# Substitutions in a minibinder against 7,8-dihydroneopterin aldolase

The target was 7,8-dihydroneopterin aldolase from Actinomycetota: MNDRIVIAGLRELGVHGVLPEEQTRPQPFEVDVELTVDLAEPGESDALDDTVDYSAVSEAVSRVVKSEQYHLLERLASRIAEVCKSDPRVTAVTVTVRKLHPPVRAMVDHVAVRVER

The starting design was an 88-residue minibinder: MRLSEEEKERLRREAEEIVDRALERKEEKYGGGFSPEAEAEWMMEALKFAIDNDLIESFLKFRELLEKGIPPMGMTEEEAEEAEEERR

Co-folded model of the target and the binder:
């Protein structure tokens, strides 16, 4: 199946990282989520109950970023994926988490992980 | 919720005041064991990010955190406690 609900550019401050300064200090993150959902039924019925509520998903993802704390981007992304798949109509999810101001020596715009679940 | 540009400008001015007060508290607690410029840059970047992206809850949460105080960048909690004790 190729139907997707896409939530892109979700920005939030969060406390995540392995460095000591990252463990007490909010820093900028950006999240993209692609939910694999069969959209044929809501596409015909125009009924809200037939589709996944992307506003609720967005709020839940935002809450994970700003209210939970993890060391690895992989763990944060996996946790976001868990939240997104709590609705059984979501059969798969791709999560990209970007650390927008990464504390790395190389000159990069950001560091990101992308997981598929 | 979106902030008006007027509200954002007010919050940017407030952010400068928050950072100035936070730096004063860090100097009182830890002395010269940190870079004021690096601390200010980090605090302003996070506050500005919250303002620019209409993240009011996150802005207020961070303001509260800064008012309570956190150790300067690169200082462990143990090192911060030692520096604070020496300053007192």
């Amino acid at each position: 199946m190729n139907d997707r609900i896409v939530i892109a550019g979700l920005r939030e401050l969060g406390v995540h990282g392995v460095l000591p300064e990252e463990q007490t200090r909010p820093q900028p993150f950006e999240v993209d989520v692609e939910l694999t959902v069969d959209l044929a039924e809501p596409g015909e019925s125009d009924a809200l109950d037939d589709t996944v509520d992307y506003s609720a998903v967005s709020e839940a993802v935002s809450r994970v970023v700003k209210s939970e704390q993890y060391h690895l981007l992989e763990r944060l992304a996996s946790r976001i994926a868990e939240v997104c798949k709590s609705d059984p109509r979501v059969t798969a999810v791709t999560v990209t988490v970007r650390k927008l101001h990464p504390p790395v020596r190389a000159m990069v715009d950001h560091v990101a992980v992308r997981v598929e679940r | 919720m979106r902030l008006s540009e007027e509200e954002k400008e007010r919050l940017r001015r407030e952010a400068e005041e928050i950072v100035d007060r936070a730096l004063e508290r860090k100097e009182e607690k830890y002395g010269g064991g940190f870079s004021p410029e690096a601390e200010a840059e980090w605090m302003m970047e996070a506050l500005k990010f919250a303002i620019d992206n209409d993240l009011i809850e996150s802005f207020l949460k961070f303001r509260e955190l800064l008012e309570k105080g956190i150790p300067p960048m690169g200082m462990t909690e143990e090192e911060a406690e030692e520096a604070e004790e020496e300053r007192r």

The target site combined strand residues Arg11, Glu12, Leu13 and Pro28 with loop residues Arg25, Pro26 and Leu100, and with Lys66 on a helix. The binder met it mainly through helices 2 and 3 and the loop following each.

All structures and binding effects were predicted by computation, and none was measured experimentally. Each step modified the best design so far, called the reference, and its substitutions were carried forward only if they improved on it.

## Step 1: Glu45Gln

Glu45, on binder helix 2, only grazed target His101. The Glu45Gln variant was predicted to bind about as strongly as the reference. Gln45 rested against that histidine and binder Ala46 met target Leu13, but the extra contact brought no evident benefit.

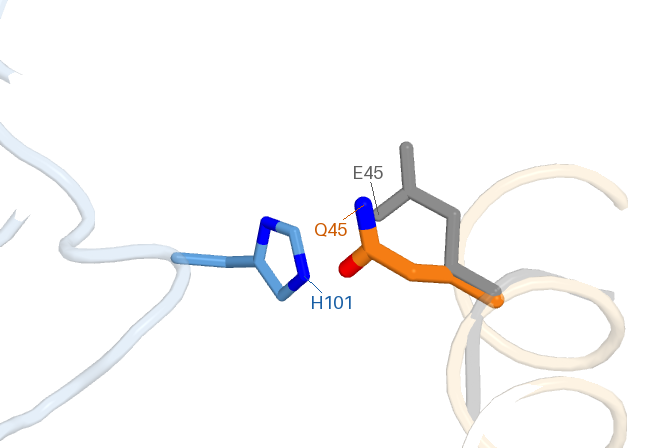
Glu45Gln beside target His101, with the old side chain in gray, the new one in orange and the target in blue. Here and below, any dashes link polar atoms that lie close in one sampled model; some don't hold up in repeat predictions, and the text doesn't count them.

## Step 2: Ala46Met, Ala50Glu and Met73His

On binder helix 2, Ala46 and Ala50 lightly touched target Leu13, with Ala46 also near target Pro26; the binder's loop residue Met73 lay against target Arg25. Predicted affinity after Ala46Met, Ala50Glu and Met73His stood far below that of the reference. No reliable bound arrangement emerged. Enlarging the alanines may have crowded the interface, although no substitution was isolated.

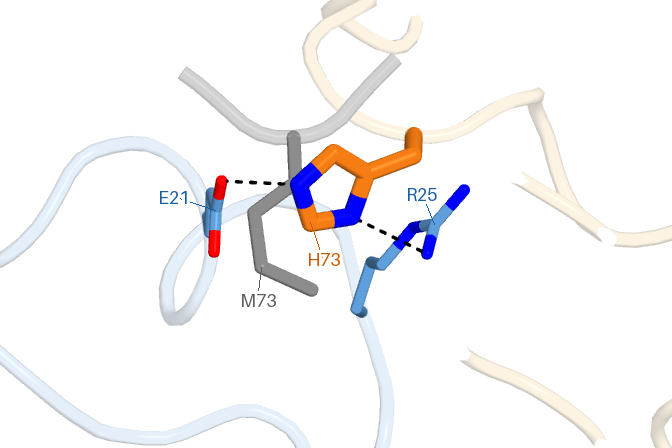
Met73His with target Glu21 and Arg25.

## Step 3: Glu39Ser

Glu39, on binder helix 2, formed a salt bridge with target Arg25. The computed effect of Glu39Ser on binding was a reduction. Serine kept no lasting target contact, and the backbone hydrogen bond from binder Pro71 to the arginine also disappeared. The carboxylate probably helped position Arg25 for its other partners.

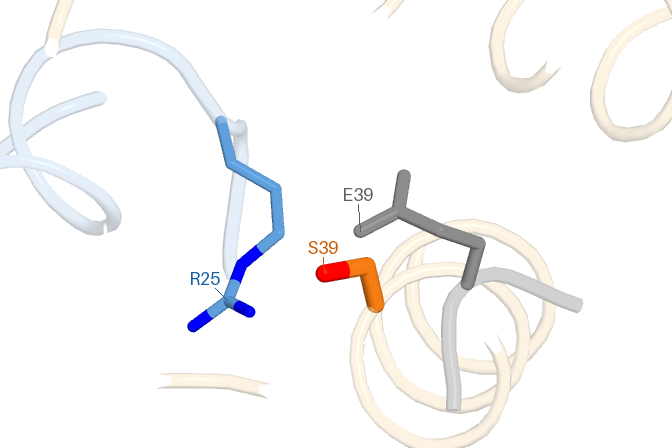
Glu39Ser with target Arg25.

## Step 4: Ser58Thr

Ser58, on binder helix 3, hydrogen-bonded to target Glu12 and lay against target Leu13. The binder bearing Ser58Thr was predicted to engage the target less tightly than the reference did. Threonine preserved both interactions, so the contacts did not explain the loss.

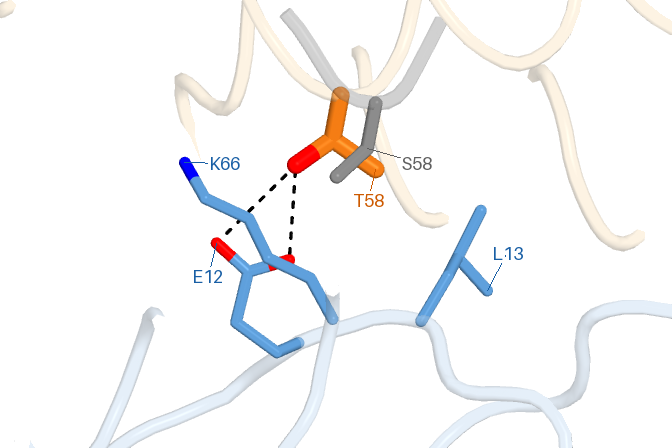
Ser58Thr with target Glu12, Leu13 and Lys66.

## Step 5: Lys48Glu, Lys61Trp and Ile70Pro

In the binder, Lys48 on helix 2 had no regular target partner, Lys61 on helix 3 hydrogen-bonded to the backbone of target Lys66, and loop residue Ile70 leaned on target Arg25. With Lys48Glu, Lys61Trp and Ile70Pro in place, the modelled binder bound far more loosely. Trp61 touched target Pro26 and Lys66 without the hydrogen bond, and Pro70 left the arginine. Packing on target Arg11 and Glu12 also diminished, suggesting losses that the new aromatic contact could not offset.

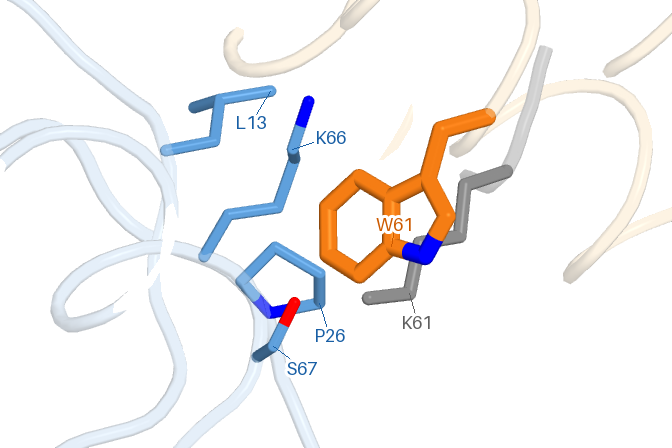
Lys61Trp with target Leu13, Pro26, Lys66 and Ser67.

## Step 6: Ser58Asn, Leu65Thr and Pro72Trp

On binder helix 3, Ser58 contacted target Glu12 and Leu13, and Leu65 covered target Pro26; Pro72, in the following loop, brushed target Arg25. Computational assessment of Ser58Asn, Leu65Thr and Pro72Trp suggested poorer binding. Asn58 kept the serine's contacts and Trp72 reached target Leu13, Val15 and Pro26, but Thr65 lost its partner. Hydrogen bonds from binder Lys61 and Pro71 also vanished, perhaps outweighing the added packing.

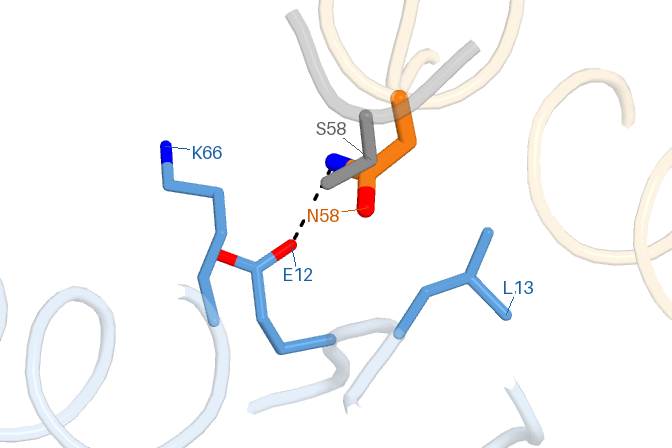
Ser58Asn with target Glu12, Leu13 and Lys66.

## Step 7: Glu45Ser, Ser58Tyr and Ile70Asp

Binder Glu45 skimmed target His101, binder Ser58 engaged target Glu12 and Leu13, and binder Ile70 flanked target Arg25. The variant with Glu45Ser, Ser58Tyr and Ile70Asp was predicted to bind far less strongly than the reference. The binder shifted, Tyr58 met target Leu13 and Pro28 without bonding to Glu12, and Asp70 disengaged. The tyrosine may have been too bulky, though its effect was not separated from the others.

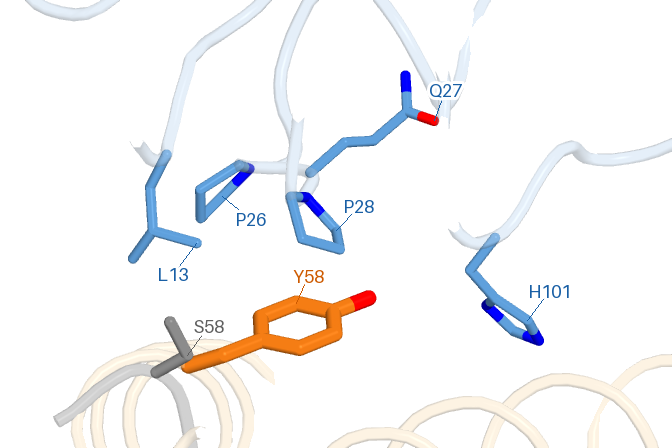
Ser58Tyr with target Leu13, Pro26 and Pro28, the old binder superimposed on the new pose.

## Step 8: Glu39Phe, Ala50Lys and Glu57Ser

Binder Glu39 and Glu57 formed salt bridges with target Arg25 and Lys66, respectively, while binder Ala50 just reached target Leu13. Expected affinity after Glu39Phe, Ala50Lys and Glu57Ser fell far below that of the reference. The binder could not be placed with confidence. Removing both acids while adding a lysine plausibly spoiled the charge match.

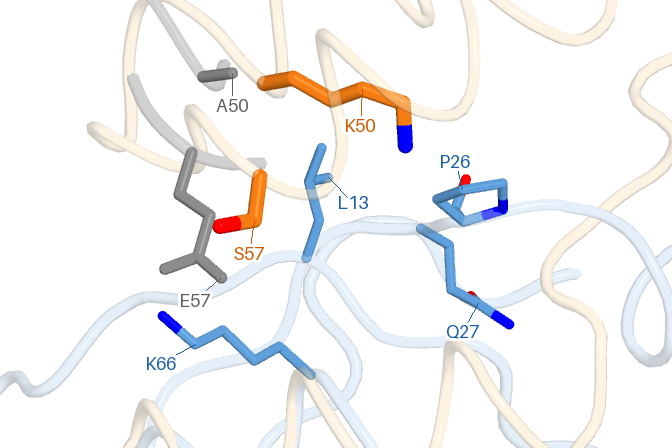
Glu57Ser and Ala50Lys with target Leu13, Pro26, Gln27 and Lys66, the variant superimposed on the earlier pose.

## Step 9: Glu57Leu

Glu57, on binder helix 3, paired with target Lys66. Judged against the reference, the predicted effect of Glu57Leu was a reduction in binding. Leucine scarcely reached the lysine. A new hydrogen bond between binder Glu45 and target His101 apparently failed to compensate for the missing salt bridge.

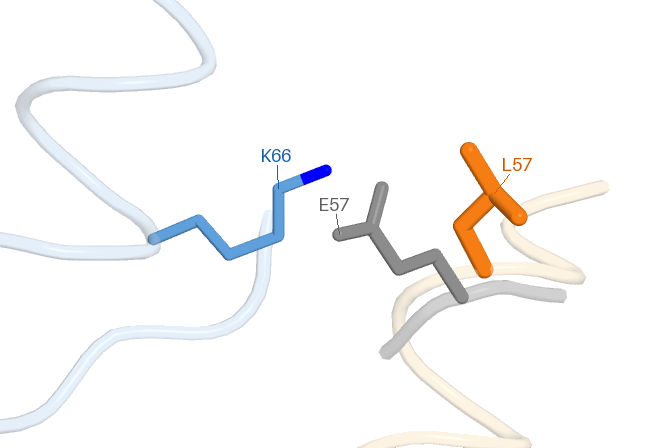
Glu57Leu with target Lys66.

## Step 10: Ala46Ile, Phe49Gln and Ile70Val

Phe49, on binder helix 2, nestled among target Arg11, Glu12, Leu13, Pro28 and Leu100. Binder Ala46 bordered target Leu13 and Pro26, and binder Ile70 touched target Arg25. The binder bearing Ala46Ile, Phe49Gln and Ile70Val was predicted to engage the target far less tightly. Its placement was uncertain. Losing the broad aromatic contact was a plausible cause, as was crowding at position 46.

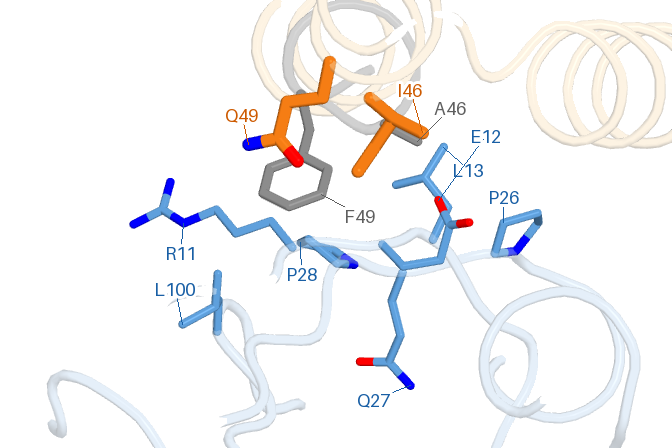
Phe49Gln and Ala46Ile with target Arg11, Glu12, Leu13, Pro26, Pro28 and Leu100.

## Step 11: Ala46Ser

Binder Ala46 made only glancing contact with target Leu13 and Pro26. With Ala46Ser in place, the modelled binder bound much as before. Serine kept the same light contacts, suggesting room for a small polar group.

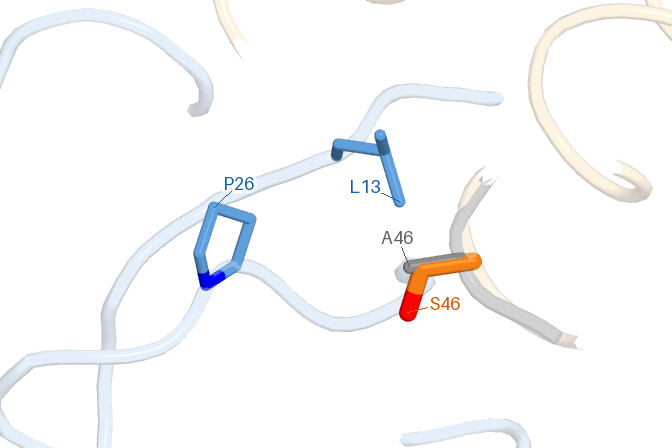
Ala46Ser with target Leu13 and Pro26.

## Step 12: Trp42Tyr

Trp42, on binder helix 2, lay against target Arg25 and hydrogen-bonded to the backbone of target Pro26. Computation suggested better binding for Trp42Tyr, and this variant became the reference. Tyrosine retained both interactions, and binder Pro71 gained contact with target Thr24. The smaller ring, still carrying a hydrogen-bond donor, may have fitted this loop more closely.

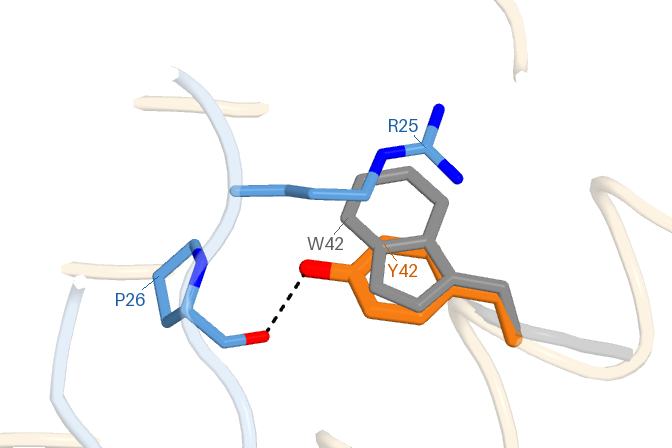
Trp42Tyr with target Arg25 and Pro26.

## Step 13: Asn53Gly

Asn53, on binder helix 2, touched and hydrogen-bonded to target Arg11. The Asn53Gly variant was predicted to bind about as strongly as the reference and was not retained. Glycine lost both interactions, implying that their net contribution was small.

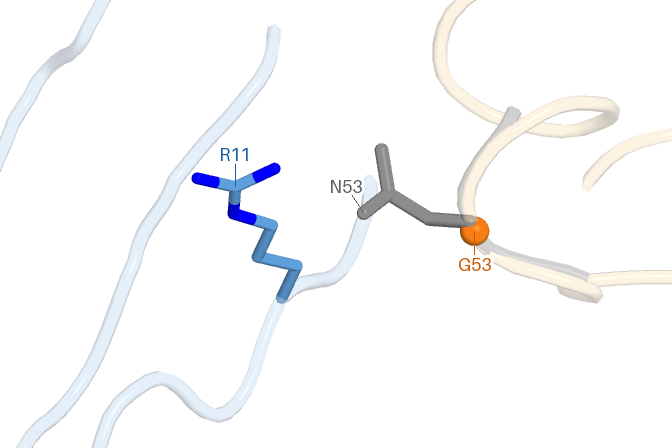
Asn53Gly with target Arg11.

## Step 14: Pro72Arg

The binder's loop residue Pro72 grazed target Arg25. Computed affinity after Pro72Arg stood below that of the reference. The binder moved, leaving Arg72 in marginal contact with target Gln69 and breaking the hydrogen bond from binder Tyr42 to target Pro26. Proline's rigidity may have mattered more than its direct contact.

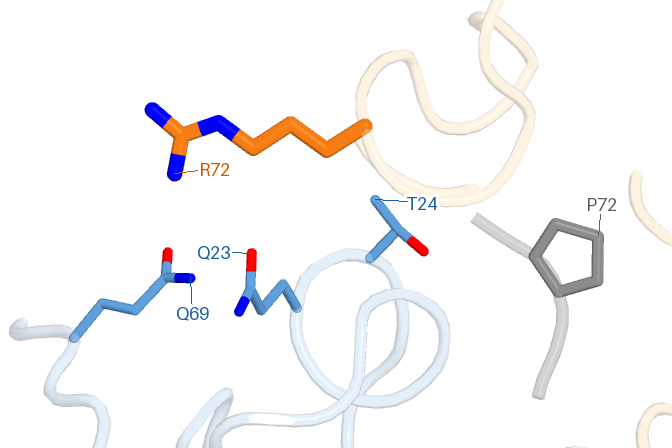
Pro72Arg with target Gln23, Thr24 and Gln69, the old binder superimposed on the new pose.

## Step 15: Phe62Leu

Phe62, on binder helix 3, rested on target Pro26. The predicted effect of Phe62Leu was a large reduction in binding. Leucine touched target Leu13 and Pro26, but the binder shifted, losing its Tyr42 hydrogen bond and some packing on target Arg11 and Glu12. In this sequence context, the smaller side chain seemed to permit a poorer orientation.

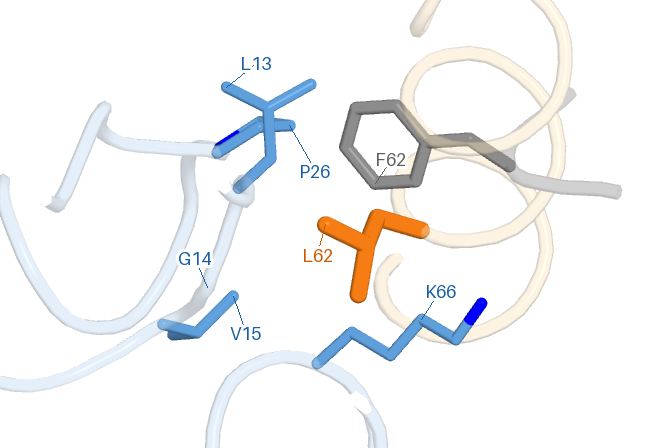
Phe62Leu with target Leu13, Val15 and Pro26, the old binder superimposed on the new pose.

## Step 16: Asp54Ser

Asp54, in the loop between binder helices 2 and 3, had no persistent target contact. The binder bearing Asp54Ser was predicted to engage the target more tightly and became the reference. Serine had no such contact either, leaving the gain unexplained; an effect on loop conformation or local charge was possible.

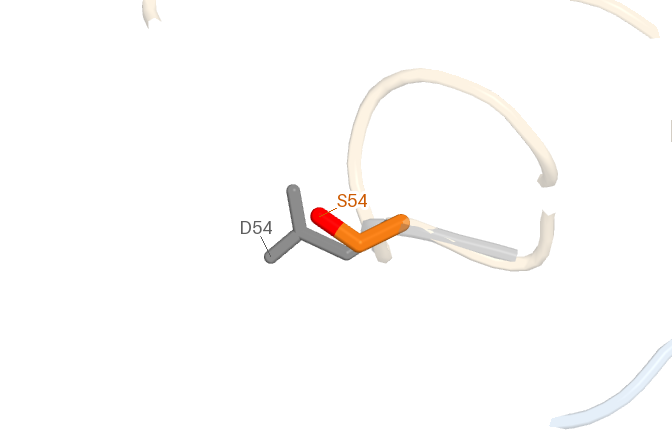
Asp54Ser, with no target residue near enough to be drawn.

## Step 17: Leu55Gly

Leu55, in the same binder loop, lay across target Arg11 and Glu12. With Leu55Gly in place, the modelled binder bound far more loosely. Glycine lost those contacts, although binder Ser54 now reached both residues. Binder Ser58 also parted from target Leu13, and binder Lys61 lost its hydrogen bond. Leucine probably both supplied packing and steadied the loop.

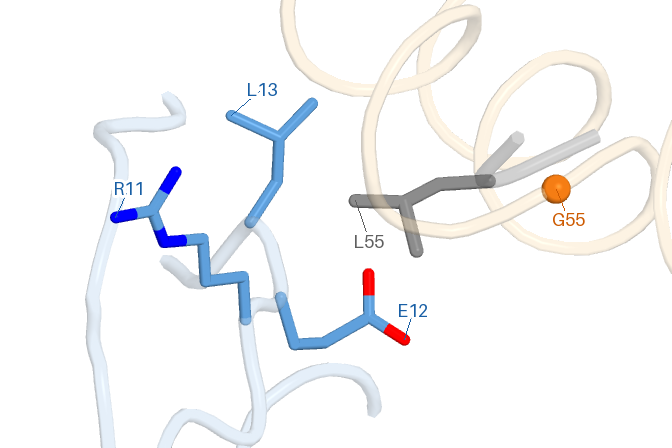
Leu55Gly with target Arg11, Glu12 and Leu13.

## Step 18: Glu39Lys, Phe49Leu and Thr76Ile

Binder Glu39 paired with target Arg25, binder Phe49 covered the patch around target Leu13, and the binder's loop residue Thr76 touched target Pro20. Modelling Glu39Lys, Phe49Leu and Thr76Ile suggested much poorer binding. No dependable complex was obtained. Charge reversal beside the arginine and loss of the aromatic ring could each have contributed.

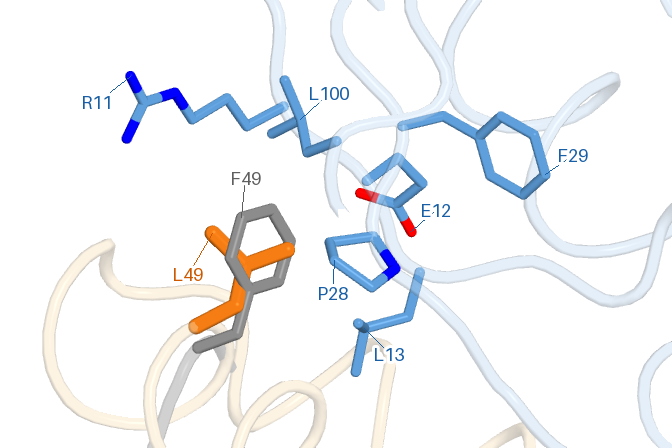
Phe49Leu with target Arg11, Glu12, Leu13, Pro28, Phe29 and Leu100.

## Step 19: Lys26Met, Ser35Asp and Phe62Leu

Lys26, on binder helix 1, held a positive charge near target Arg25. The binder's loop residue Ser35 lacked a steady partner, and binder Phe62 rested on target Pro26. The variant with Lys26Met, Ser35Asp and Phe62Leu was predicted to bind more strongly than the reference and replaced it. Met26 brushed the arginine, Asp35 remained unengaged, and Leu62 kept the proline contact. Relief of charge repulsion may have helped, but no substitution could be credited alone. Phe62Leu had been strongly unfavorable in step 15, so its effect apparently depended on the surrounding sequence.

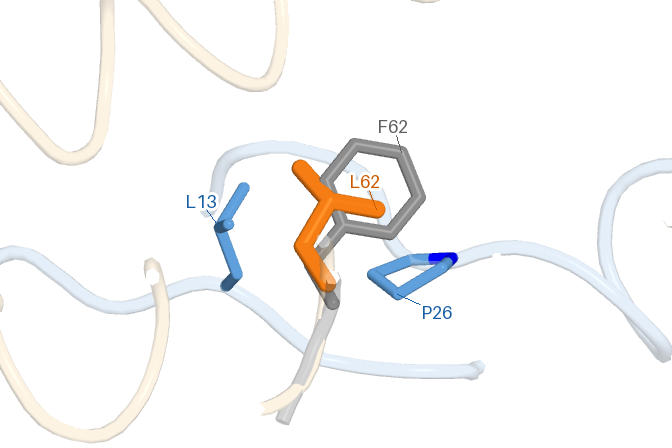
Phe62Leu with target Leu13 and Pro26.

## The resulting design and the target's preferences

The best design carried Lys26Met, Ser35Asp, Trp42Tyr, Asp54Ser and Phe62Leu. Its interface was modelled with confidence, and it was predicted to bind far better than the starting design.

Its sequence was: MRLSEEEKERLRREAEEIVDRALERMEEKYGGGFDPEAEAEYMMEALKFAIDNSLIESFLKLRELLEKGIPPMGMTEEEAEEAEEERR

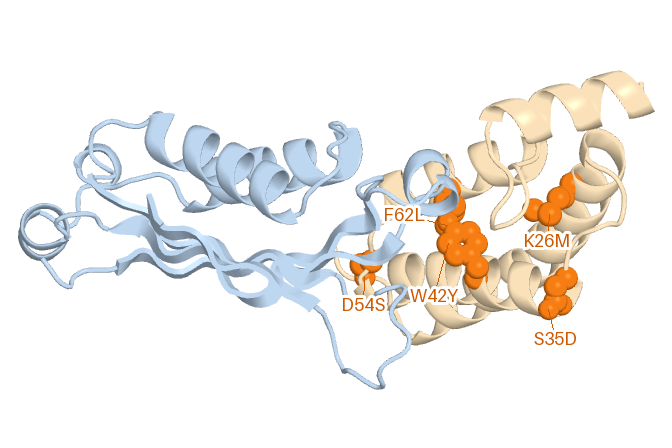
The final complex, with the target in pale blue, the binder in pale orange and the side chains differing from the start as orange spheres.

The predictions favored acids at binder positions 39 and 57, facing target Arg25 and Lys66; in the final design Glu57 also paired with target Arg63. Along the target strands, they favored a binder with aromatic Phe49, hydrophobic Leu55 and a small, hydrogen-bonding Ser58, although Phe49 was only ever changed in combination. At the target's Arg25 and Pro26 loop, they preferred tyrosine to tryptophan at binder position 42, supported by nonpolar residues at 62, 65 and 70 and by the Pro71 backbone.

The predictions argued against removing either acid, enlarging Ser58, placing glycine at 55, replacing Pro72 or introducing Leu62 without regard to context. On the weaker evidence of combined substitutions, they also favored small residues at binder positions 46 and 50 and no positive charge at 26 or 39, beside target Arg25.